# Side-chain preferences of a minibinder against a rubrerythrin domain protein

An arginine stands out on the target's helical surface, where an asparagine, a phenylalanine, a glutamate and another arginine from the starting binder converge on it. The target is a rubrerythrin diiron-binding domain-containing protein from Candidatus Cloacimonadota, possibly a single domain of it, and the 81-residue minibinder meets it mainly through binder helices 2 and 3. None of these binders has been made or assayed; all structures and binding effects are computed.

Target sequence: MDKKEELMVLAITEEIKAQKLYRKLHEIVDSEAAKGIFLRLIKIEELHEHKIKKLLNKEFPDHNYKFIPDEEYQAELNLKLNSPEDVYGFAIAKEQKAEALYTKLAIATDEQDIKDMLLMFAEDEKNHQEILEDEILRLSGILTWFDGDELTGLMEH

Starting binder sequence: NLEDIIEEQIEEIASLIIELEPEDDDNEGAIRSILFFLFIVIREREDADNEEDLEDIIEDLEVIQDILEFFLSEAEERRRR

Co-folded model of the target and the binder:
Amino acid sequence: MDKKEELMVLAITEEIKAQKLYRKLHEIVDSEAAKGIFLRLIKIEELHEHKIKKLLNKEFPDHNYKFIPDEEYQAELNLKLNSPEDVYGFAIAKEQKAEALYTKLAIATDEQDIKDMLLMFAEDEKNHQEILEDEILRLSGILTWFDGDELTGLMEH
Amino acid sequence: NLEDIIEEQIEEIASLIIELEPEDDDNEGAIRSILFFLFIVIREREDADNEEDLEDIIEDLEVIQDILEFFLSEAEERRRR
């Protein structure tokens, strides 16, 4: 199997899994603001999936990969990941993997416009990781402890 | 004809982007990514040779438009809260 083909298949698979994770997070988080964050993340991951599938079909038109719903994966998410904190950590790891996959794809791509797009997809995944890390801090209460008034008082004394 | 569809899609997408830009909200990073993707699609349009290529462009623009419409609807809902 061509290495670039393998990387594309892996990237598409990770995008689909990330979308399922974000739908799970949307289901279990209490905050409407957090629910909105995950819906927006799903939309960007759908864009990534769309474009990489089209690239795969163009460069490897004879491939026979099926990207059908993985019901065992969905069931596993429902059984194992029941607190937002657990799901955030798992999602961060997936975003890191996706970032690495897009970076490797960009290195393997000669056409500059497509390379630049793949590097932008990698940056998107890094931004998603940062969003998830911020949500972890909000859940832990760290950002609440250091709001404007409390932080100012602490730094003065 | 397909070229006319593409021109209409680009005009609608530009209108959606304009409505979103004054928001200075949670969508800024995502909009940057969509704009970059839009530029790539426009560059691919310049190289389009046949009806299949133009249909591919239309599909990409449909995805962009759907995402922007979702972001605009969400931004309007946030302002009501």

Each round changes the parent, meaning the best design so far, and is judged against it. All changes are in the binder.

## The nonpolar patch and its charged rim

Round 1 combines F37L and R43Y on helix 2. Binder F37 rests against target L47, K51 and M117, while binder R43 forms a salt bridge with target D113. The pair is predicted to be deleterious and is dropped. Leucine keeps the phenylalanine's partners, but tyrosine only grazes D113. The lost charge pairing is a plausible cause, although neither change is isolated.

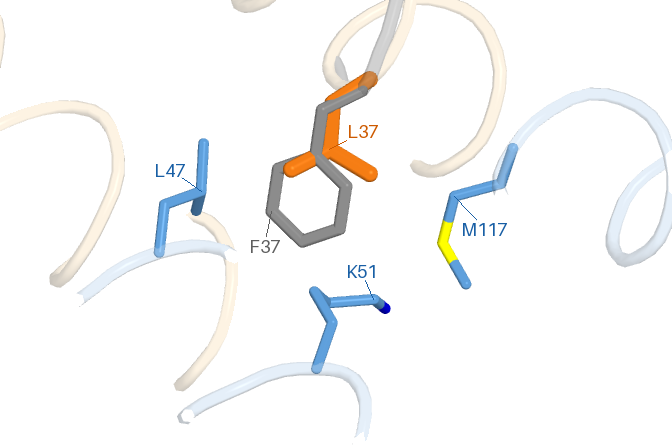
F37L beside target L47, K51 and M117, with the old side chain in gray, the new one in orange and target residues in blue. Dashes in these pictures mark polar contacts in a single prediction; the description keeps to bonds found in a majority of the models.

Round 2 brings F36Y and E59I. On helix 2, F36 lies against target D116, M117 and M120; on helix 3, E59 touches target H50 and pairs with K54. The predicted effect is deleterious, so the parent stays. Tyrosine retains the ring's contacts, whereas isoleucine gives up the salt bridge and hardly reaches H50. Binder F37 also loses target M117, and either loss may contribute.

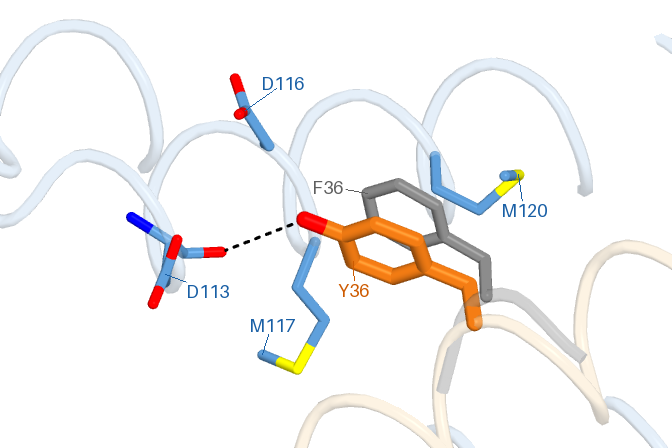
F36Y with target D113, D116, M117 and M120.

In round 3, D60K and I67K place lysines on helix 3. Binder D60 hydrogen-bonds to target H50 and forms salt bridges with K51 and K54, and binder I67 sits against target K43 and L47. This combination is predicted to be strongly deleterious and is discarded. The variant cannot be placed reliably on the target. One new charge probably repels the target lysines, while the other replaces nonpolar packing.

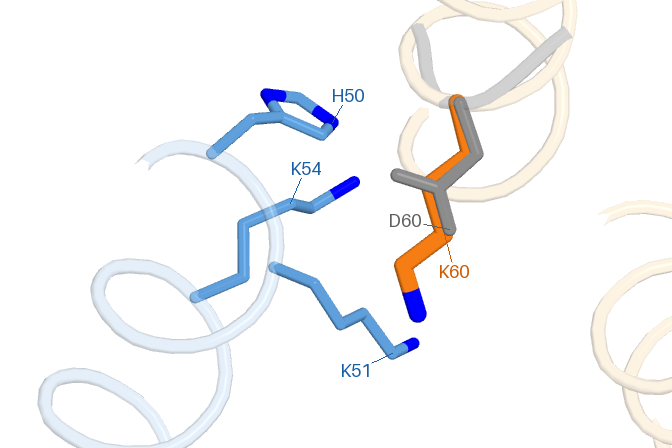
D60K, overlaid on the parent's pose, near target H50, K51 and K54.

Round 4 makes a single change, V63M, at a helix 3 valine that touches target H50. It is predicted to be neutral, and valine is retained. The longer methionine reaches target E46 and L47 as well as H50, so wider contact does not necessarily improve a design.

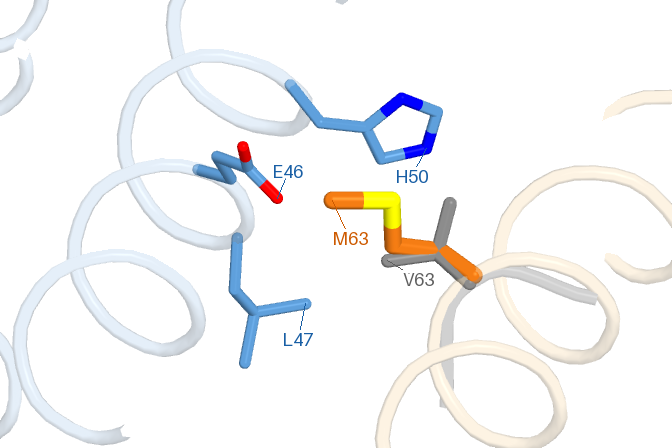
V63M alongside target E46, L47 and H50.

Round 5 pairs F37Y, at the ring lying on target L47, K51 and M117, with D60A, at the aspartate held by target H50, K51 and K54. Together they are predicted to be strongly deleterious, and the parent stands. No dependable binding arrangement emerges. Alanine cannot form the aspartate's polar bonds, and a tyrosine hydroxyl may be costly to bury in the nonpolar patch.

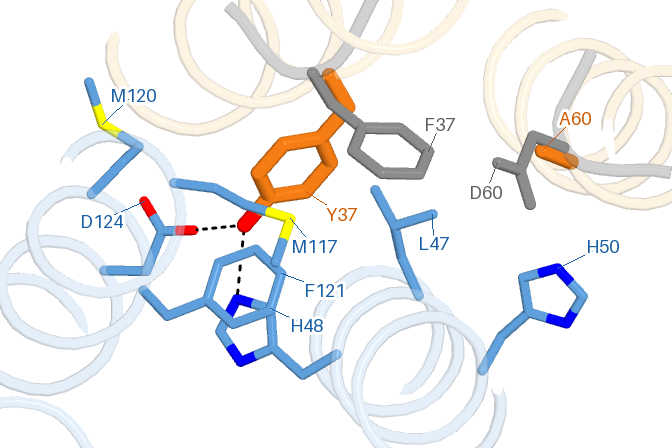
F37Y and D60A among target residues including L47, H50, M117 and F121.

## Around target D124 and K43

Round 6 trims side chains with S33A and I67V. Binder S33, on helix 2, hydrogen-bonds to target D124, and binder I67 contacts target K43 and L47. The trimming is predicted to be deleterious and is not kept. Valine holds the same partners, but alanine merely brushes target I44 and D124. The missing hydrogen bond may be responsible, perhaps with looser packing by valine.

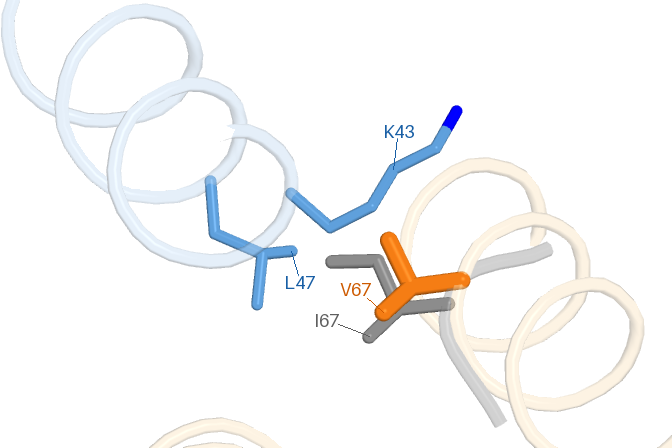
I67V facing target K43 and L47.

Round 7 changes only the serine that bonds to target D124, through S33N. This too is predicted to be deleterious, so serine remains. Asparagine preserves the hydrogen bond, and binder D66 gains a salt bridge with target K43. However, binder I34 loses target I44 and binder I40 loses target D113, suggesting that the larger side chain disturbs the seating of helix 2.

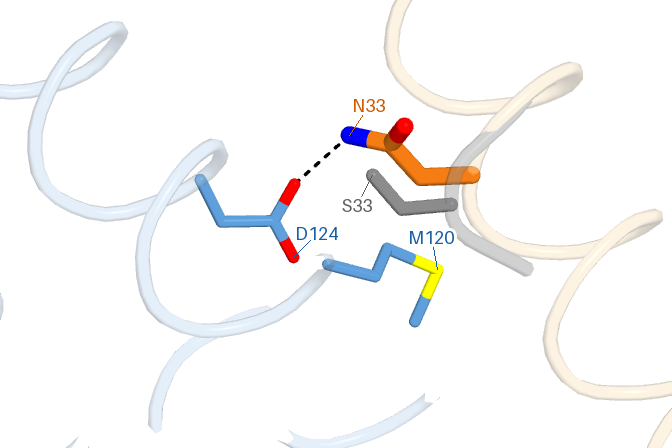
S33N next to target M120 and D124.

Round 8 introduces R32M and F70Y. Binder R32, on helix 2, only skims target M120, E123 and N127, while binder F70, on helix 3, leans on target L39 and K43. The changes are predicted to be neutral, leaving the parent in place. Methionine finds no lasting partner and tyrosine keeps the existing ones, consistent with little disturbance to the interface.

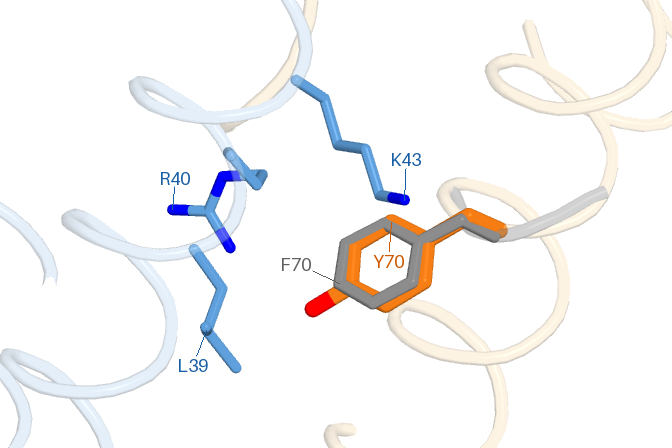
F70Y with target L39, R40 and K43.

## From target I44 to K54

In round 9, helix 2 receives I34E and I40A, replacing isoleucines that contact target I44 and D113, respectively. The result is predicted to be strongly deleterious, and both are dropped. The variant's placement is too uncertain for contacts to be assigned. A carboxylate facing nonpolar I44 would probably shed water without compensation, and alanine offers less packing surface.

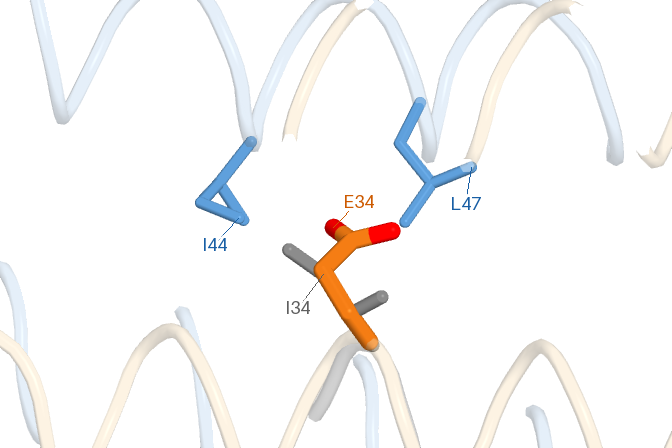
I34E, superimposed on the parent's pose, beside target I44 and L47.

Round 10 applies D60L and V63H. Both original residues touch target H50, and the aspartate also pairs with target K51 and K54. Predicted to be strongly deleterious, the pair is set aside. Again there is no trustworthy model of the complex. Lysine, alanine and leucine at binder position 60 all accompany this result, which points to a need for the carboxylate, though each comes with a second change.

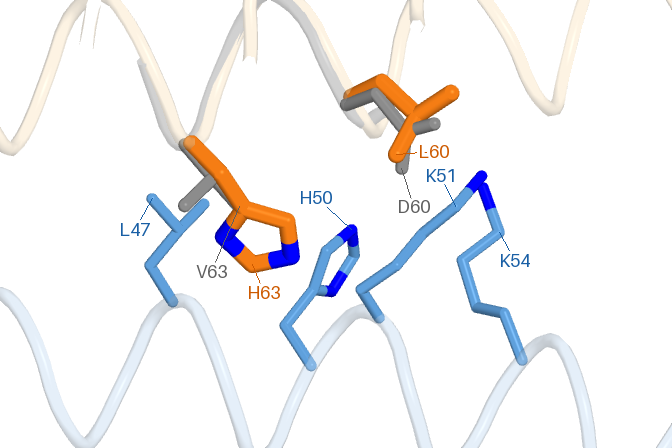
D60L and V63H, overlaid on the parent's pose, with target L47, H50, K51 and K54.

Round 11 is E44D, at a helix 2 glutamate that forms a salt bridge with target K51. The change is predicted to be deleterious, and glutamate stays. Aspartate has the same charge but is a methylene shorter and scarcely reaches the lysine. Length appears to matter here, and a new bridge from binder D66 to target K43 does not make up the difference.

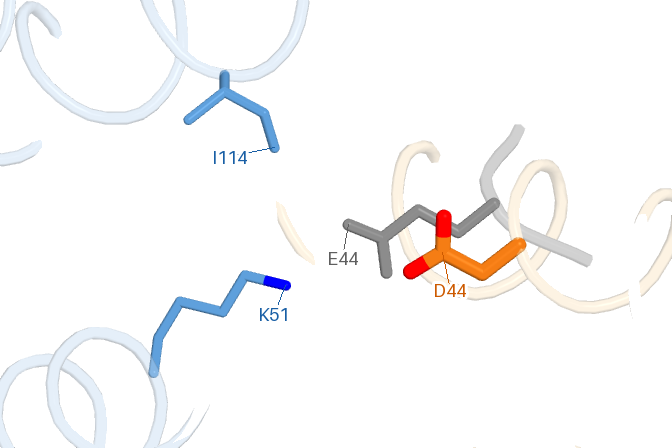
E44D near target K51 and I114.

Round 12 is F37I, replacing the ring that rests on target L47, K51 and M117. It is predicted to be beneficial, and the variant becomes the parent. Isoleucine keeps L47 and M117, leaves K51, and adds target M120 and F121. Its compact, β-branched shape probably fits this nonpolar patch better. Leucine made no such new contacts in round 1, although R43Y complicates that comparison.

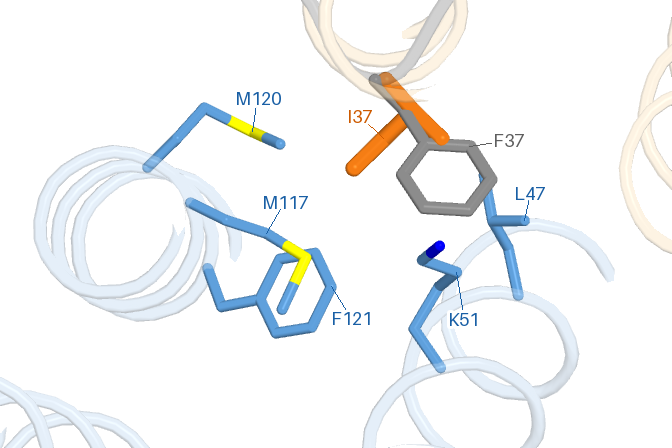
F37I among target L47, K51, M117, M120 and F121.

## The flanks of the site and target R40

Round 13 enlarges side chains with S33R and I67W. In the new parent, S33 touches target M120 and hydrogen-bonds to D124, while binder I67 still meets target K43 and L47. The enlargement is predicted to be strongly deleterious and is rejected. With no reliable placement for the variant, crowding at either position is a reasonable but unconfirmed explanation.

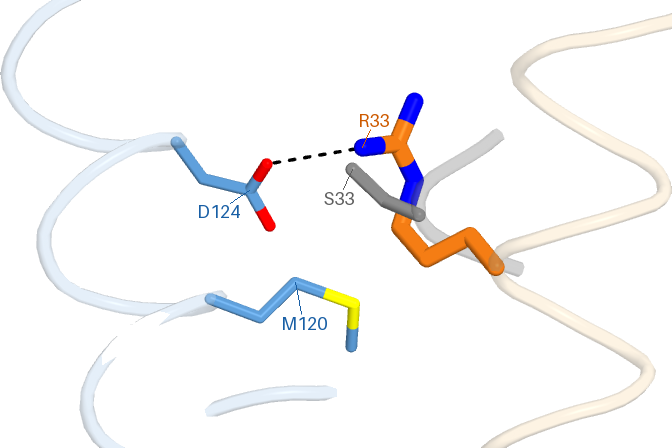
S33R beside target M120 and D124.

Round 14 changes opposite ends of the interface with D47K and E74M. Binder D47, on helix 2, has no stable partner, and binder E74, on helix 3, now only grazes target G36, L39 and R40. The pair is predicted to be beneficial, and both changes pass into the parent. Lysine forms a salt bridge with E111 in a target loop, while methionine settles against G36, L39 and R40. Each turns a largely idle position into a contact, so either or both could account for the gain.

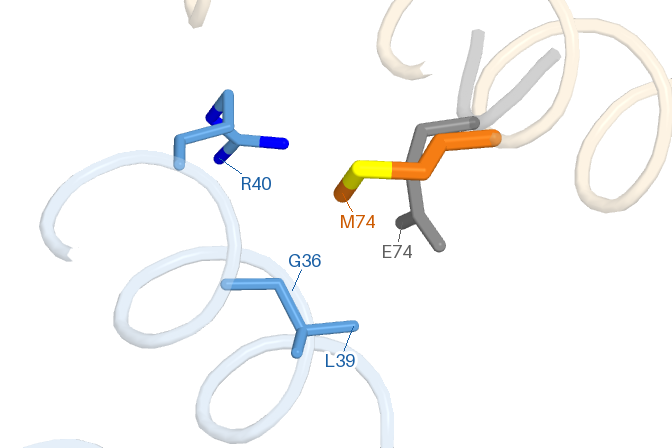
E74M with target G36, L39 and R40.

Round 15 joins A30T with E59D. Binder A30, on helix 2, touches target I44, and binder E59 contacts target H50 while pairing with K54. These changes are predicted to be beneficial and are carried forward. Threonine reaches target R40 as well as I44, and aspartate keeps the K54 bridge while releasing H50. The binder's loop residue E28 also engages, touching target I37, pairing with R40 and making a backbone hydrogen bond to N127. That loop contact may explain the improvement, but cannot be assigned to either change alone.

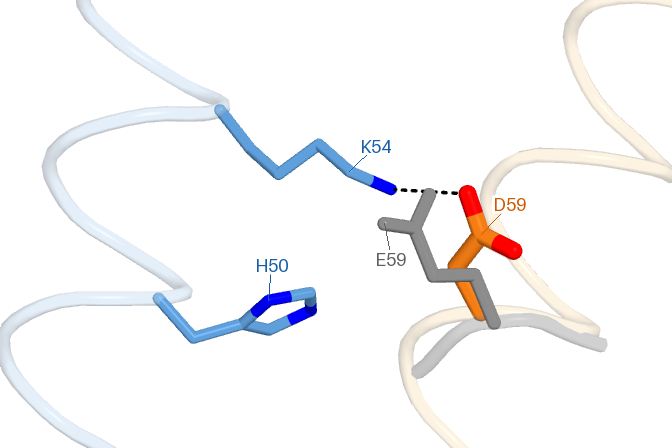
E59D alongside target H50 and K54.

Round 16 consists of N27S and I67Q. Binder N27, in the loop, lightly touches target N127 and I131, and binder I67 lies on target K43 and L47. The predicted effect is strongly deleterious, so the parent is retained. Serine has no persistent contact, while glutamine keeps L47 and hydrogen-bonds to the K43 backbone. Binder E28 leaves target I37 and R40 and approaches the like-charged E130, and binder D60 loses its bridge to target K54. A rearranged loop and a polar group in a nonpolar position may both contribute.

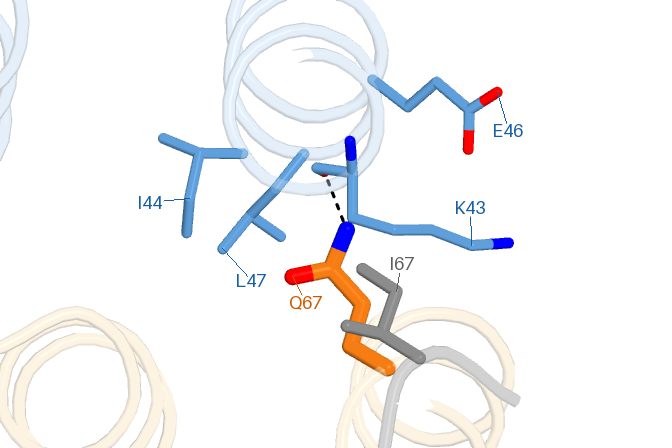
I67Q near target K43, I44, E46 and L47.

Round 17 makes V63F and M74D on helix 3, where valine touches target H50 and methionine covers target G36, L39 and R40. The pair is predicted to be strongly deleterious and is not adopted. Phenylalanine adds target E46 and L47, much as methionine did in round 4. The new aspartate and binder N27 both engage target R40, but binder E28 loses its links to target I37, R40 and N127. The aspartate may compete with E28 for the arginine while sacrificing the methionine's packing.

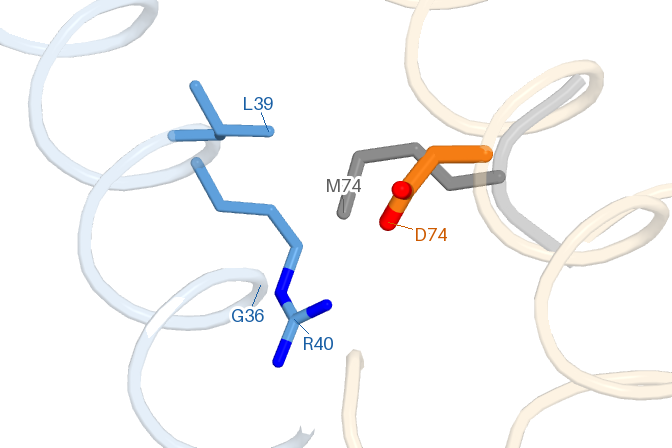
M74D facing target G36, L39 and R40.

Round 18 replaces glutamates through E28L and E44L. Binder E28 touches target I37 and I131 and bonds with R40 and N127, and binder E44 pairs with target K51. These changes are predicted to be strongly deleterious, and neither is kept. Binder L28 has no settled contact, and L44 hardly meets K51. The binder shifts, forming new contacts through its T30 and R32 but losing packing against target I44 and the hydrogen bond to target D124. The glutamates' salt bridges probably help hold helix 2 in register.

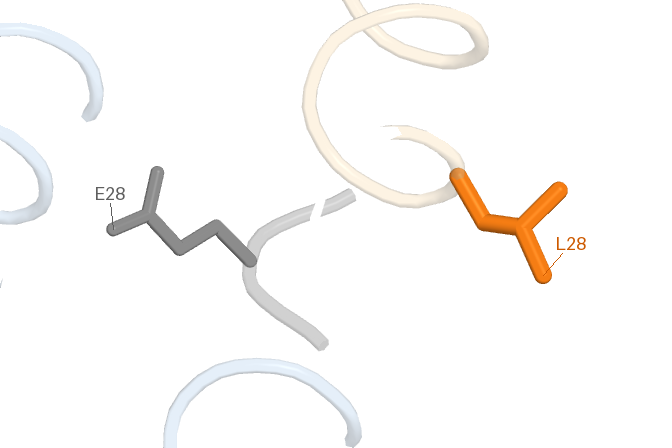
E28L, with the parent laid onto the new pose and no target residue close enough to draw.

Round 19 couples I37Y with M74D. In this parent, I37 sits against target L47, K51 and F121, and binder M74 against target G36, L39 and R40. The combination is predicted to be strongly deleterious, leaving the parent unchanged. Tyrosine trades F121 for target M117. Aspartate again pairs with R40, and binder E28 again loses its links to target I37, R40 and N127. The repeat of round 17's pattern implicates M74D, although tyrosine may add its own cost.

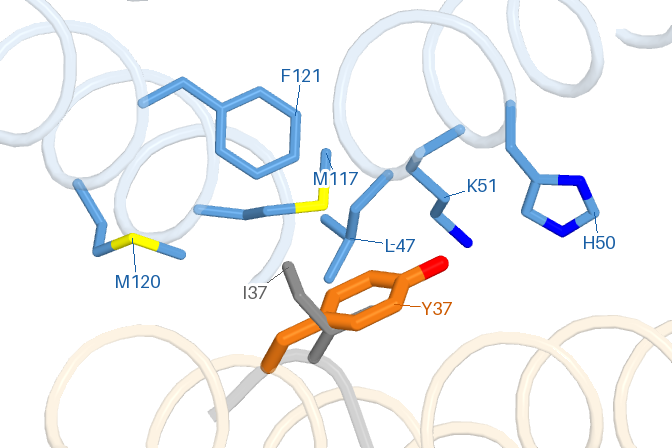
I37Y among target L47, H50, K51, M117, M120 and F121.

## The whole interface

The best design overall comes from round 15 and carries A30T, F37I, D47K, E59D and E74M. Relative to the start, this set is predicted to be strongly beneficial, and the interface is modelled with confidence.

Final binder sequence: NLEDIIEEQIEEIASLIIELEPEDDDNEGTIRSILFILFIVIREREKADNEEDLEDIIDDLEVIQDILEFFLSMAEERRRR

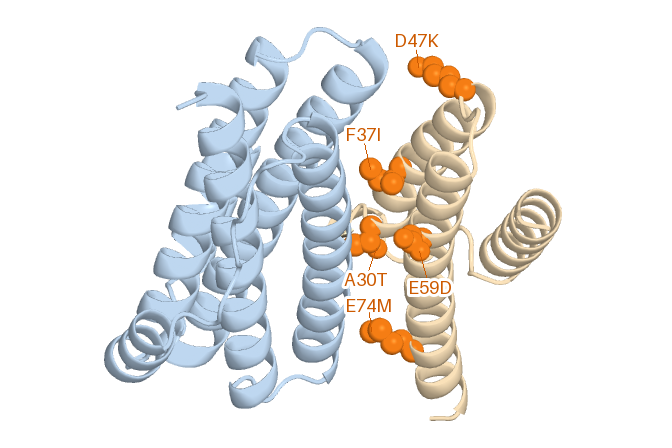
The final complex, with the target in pale blue, the binder in pale orange and side chains that differ from the start as orange spheres.

The predictions favor a closely fitted nonpolar center, with binder isoleucines at 34 against target I44, at 37 against target L47 and F121, and at 67 against target K43 and L47. Only the gain from F37I is shown in isolation. Binder phenylalanines at 36, 70 and 71 surround this center, and a small hydrogen-bonding serine at 33 suits target D124.

Around the rim, they favor complementary charges of suitable reach. Binder D60, E44, D56 and D59 meet the target's K51 and K54 region, while binder R43 and K47 meet its acidic D113 and E111 region. Target R40 appears best served by a salt bridge from binder E28, with packing from binder T30 and M74.

They disfavor losing the carboxylate at binder position 60, shortening the glutamate at 44, replacing the serine at 33, putting polar or charged groups at 34 or 67, and placing tyrosine at 37, leucine at 28 or aspartate at 74. Most of these cautions rest on paired changes. The favored changes add contacts while leaving the main anchors of the interface in place.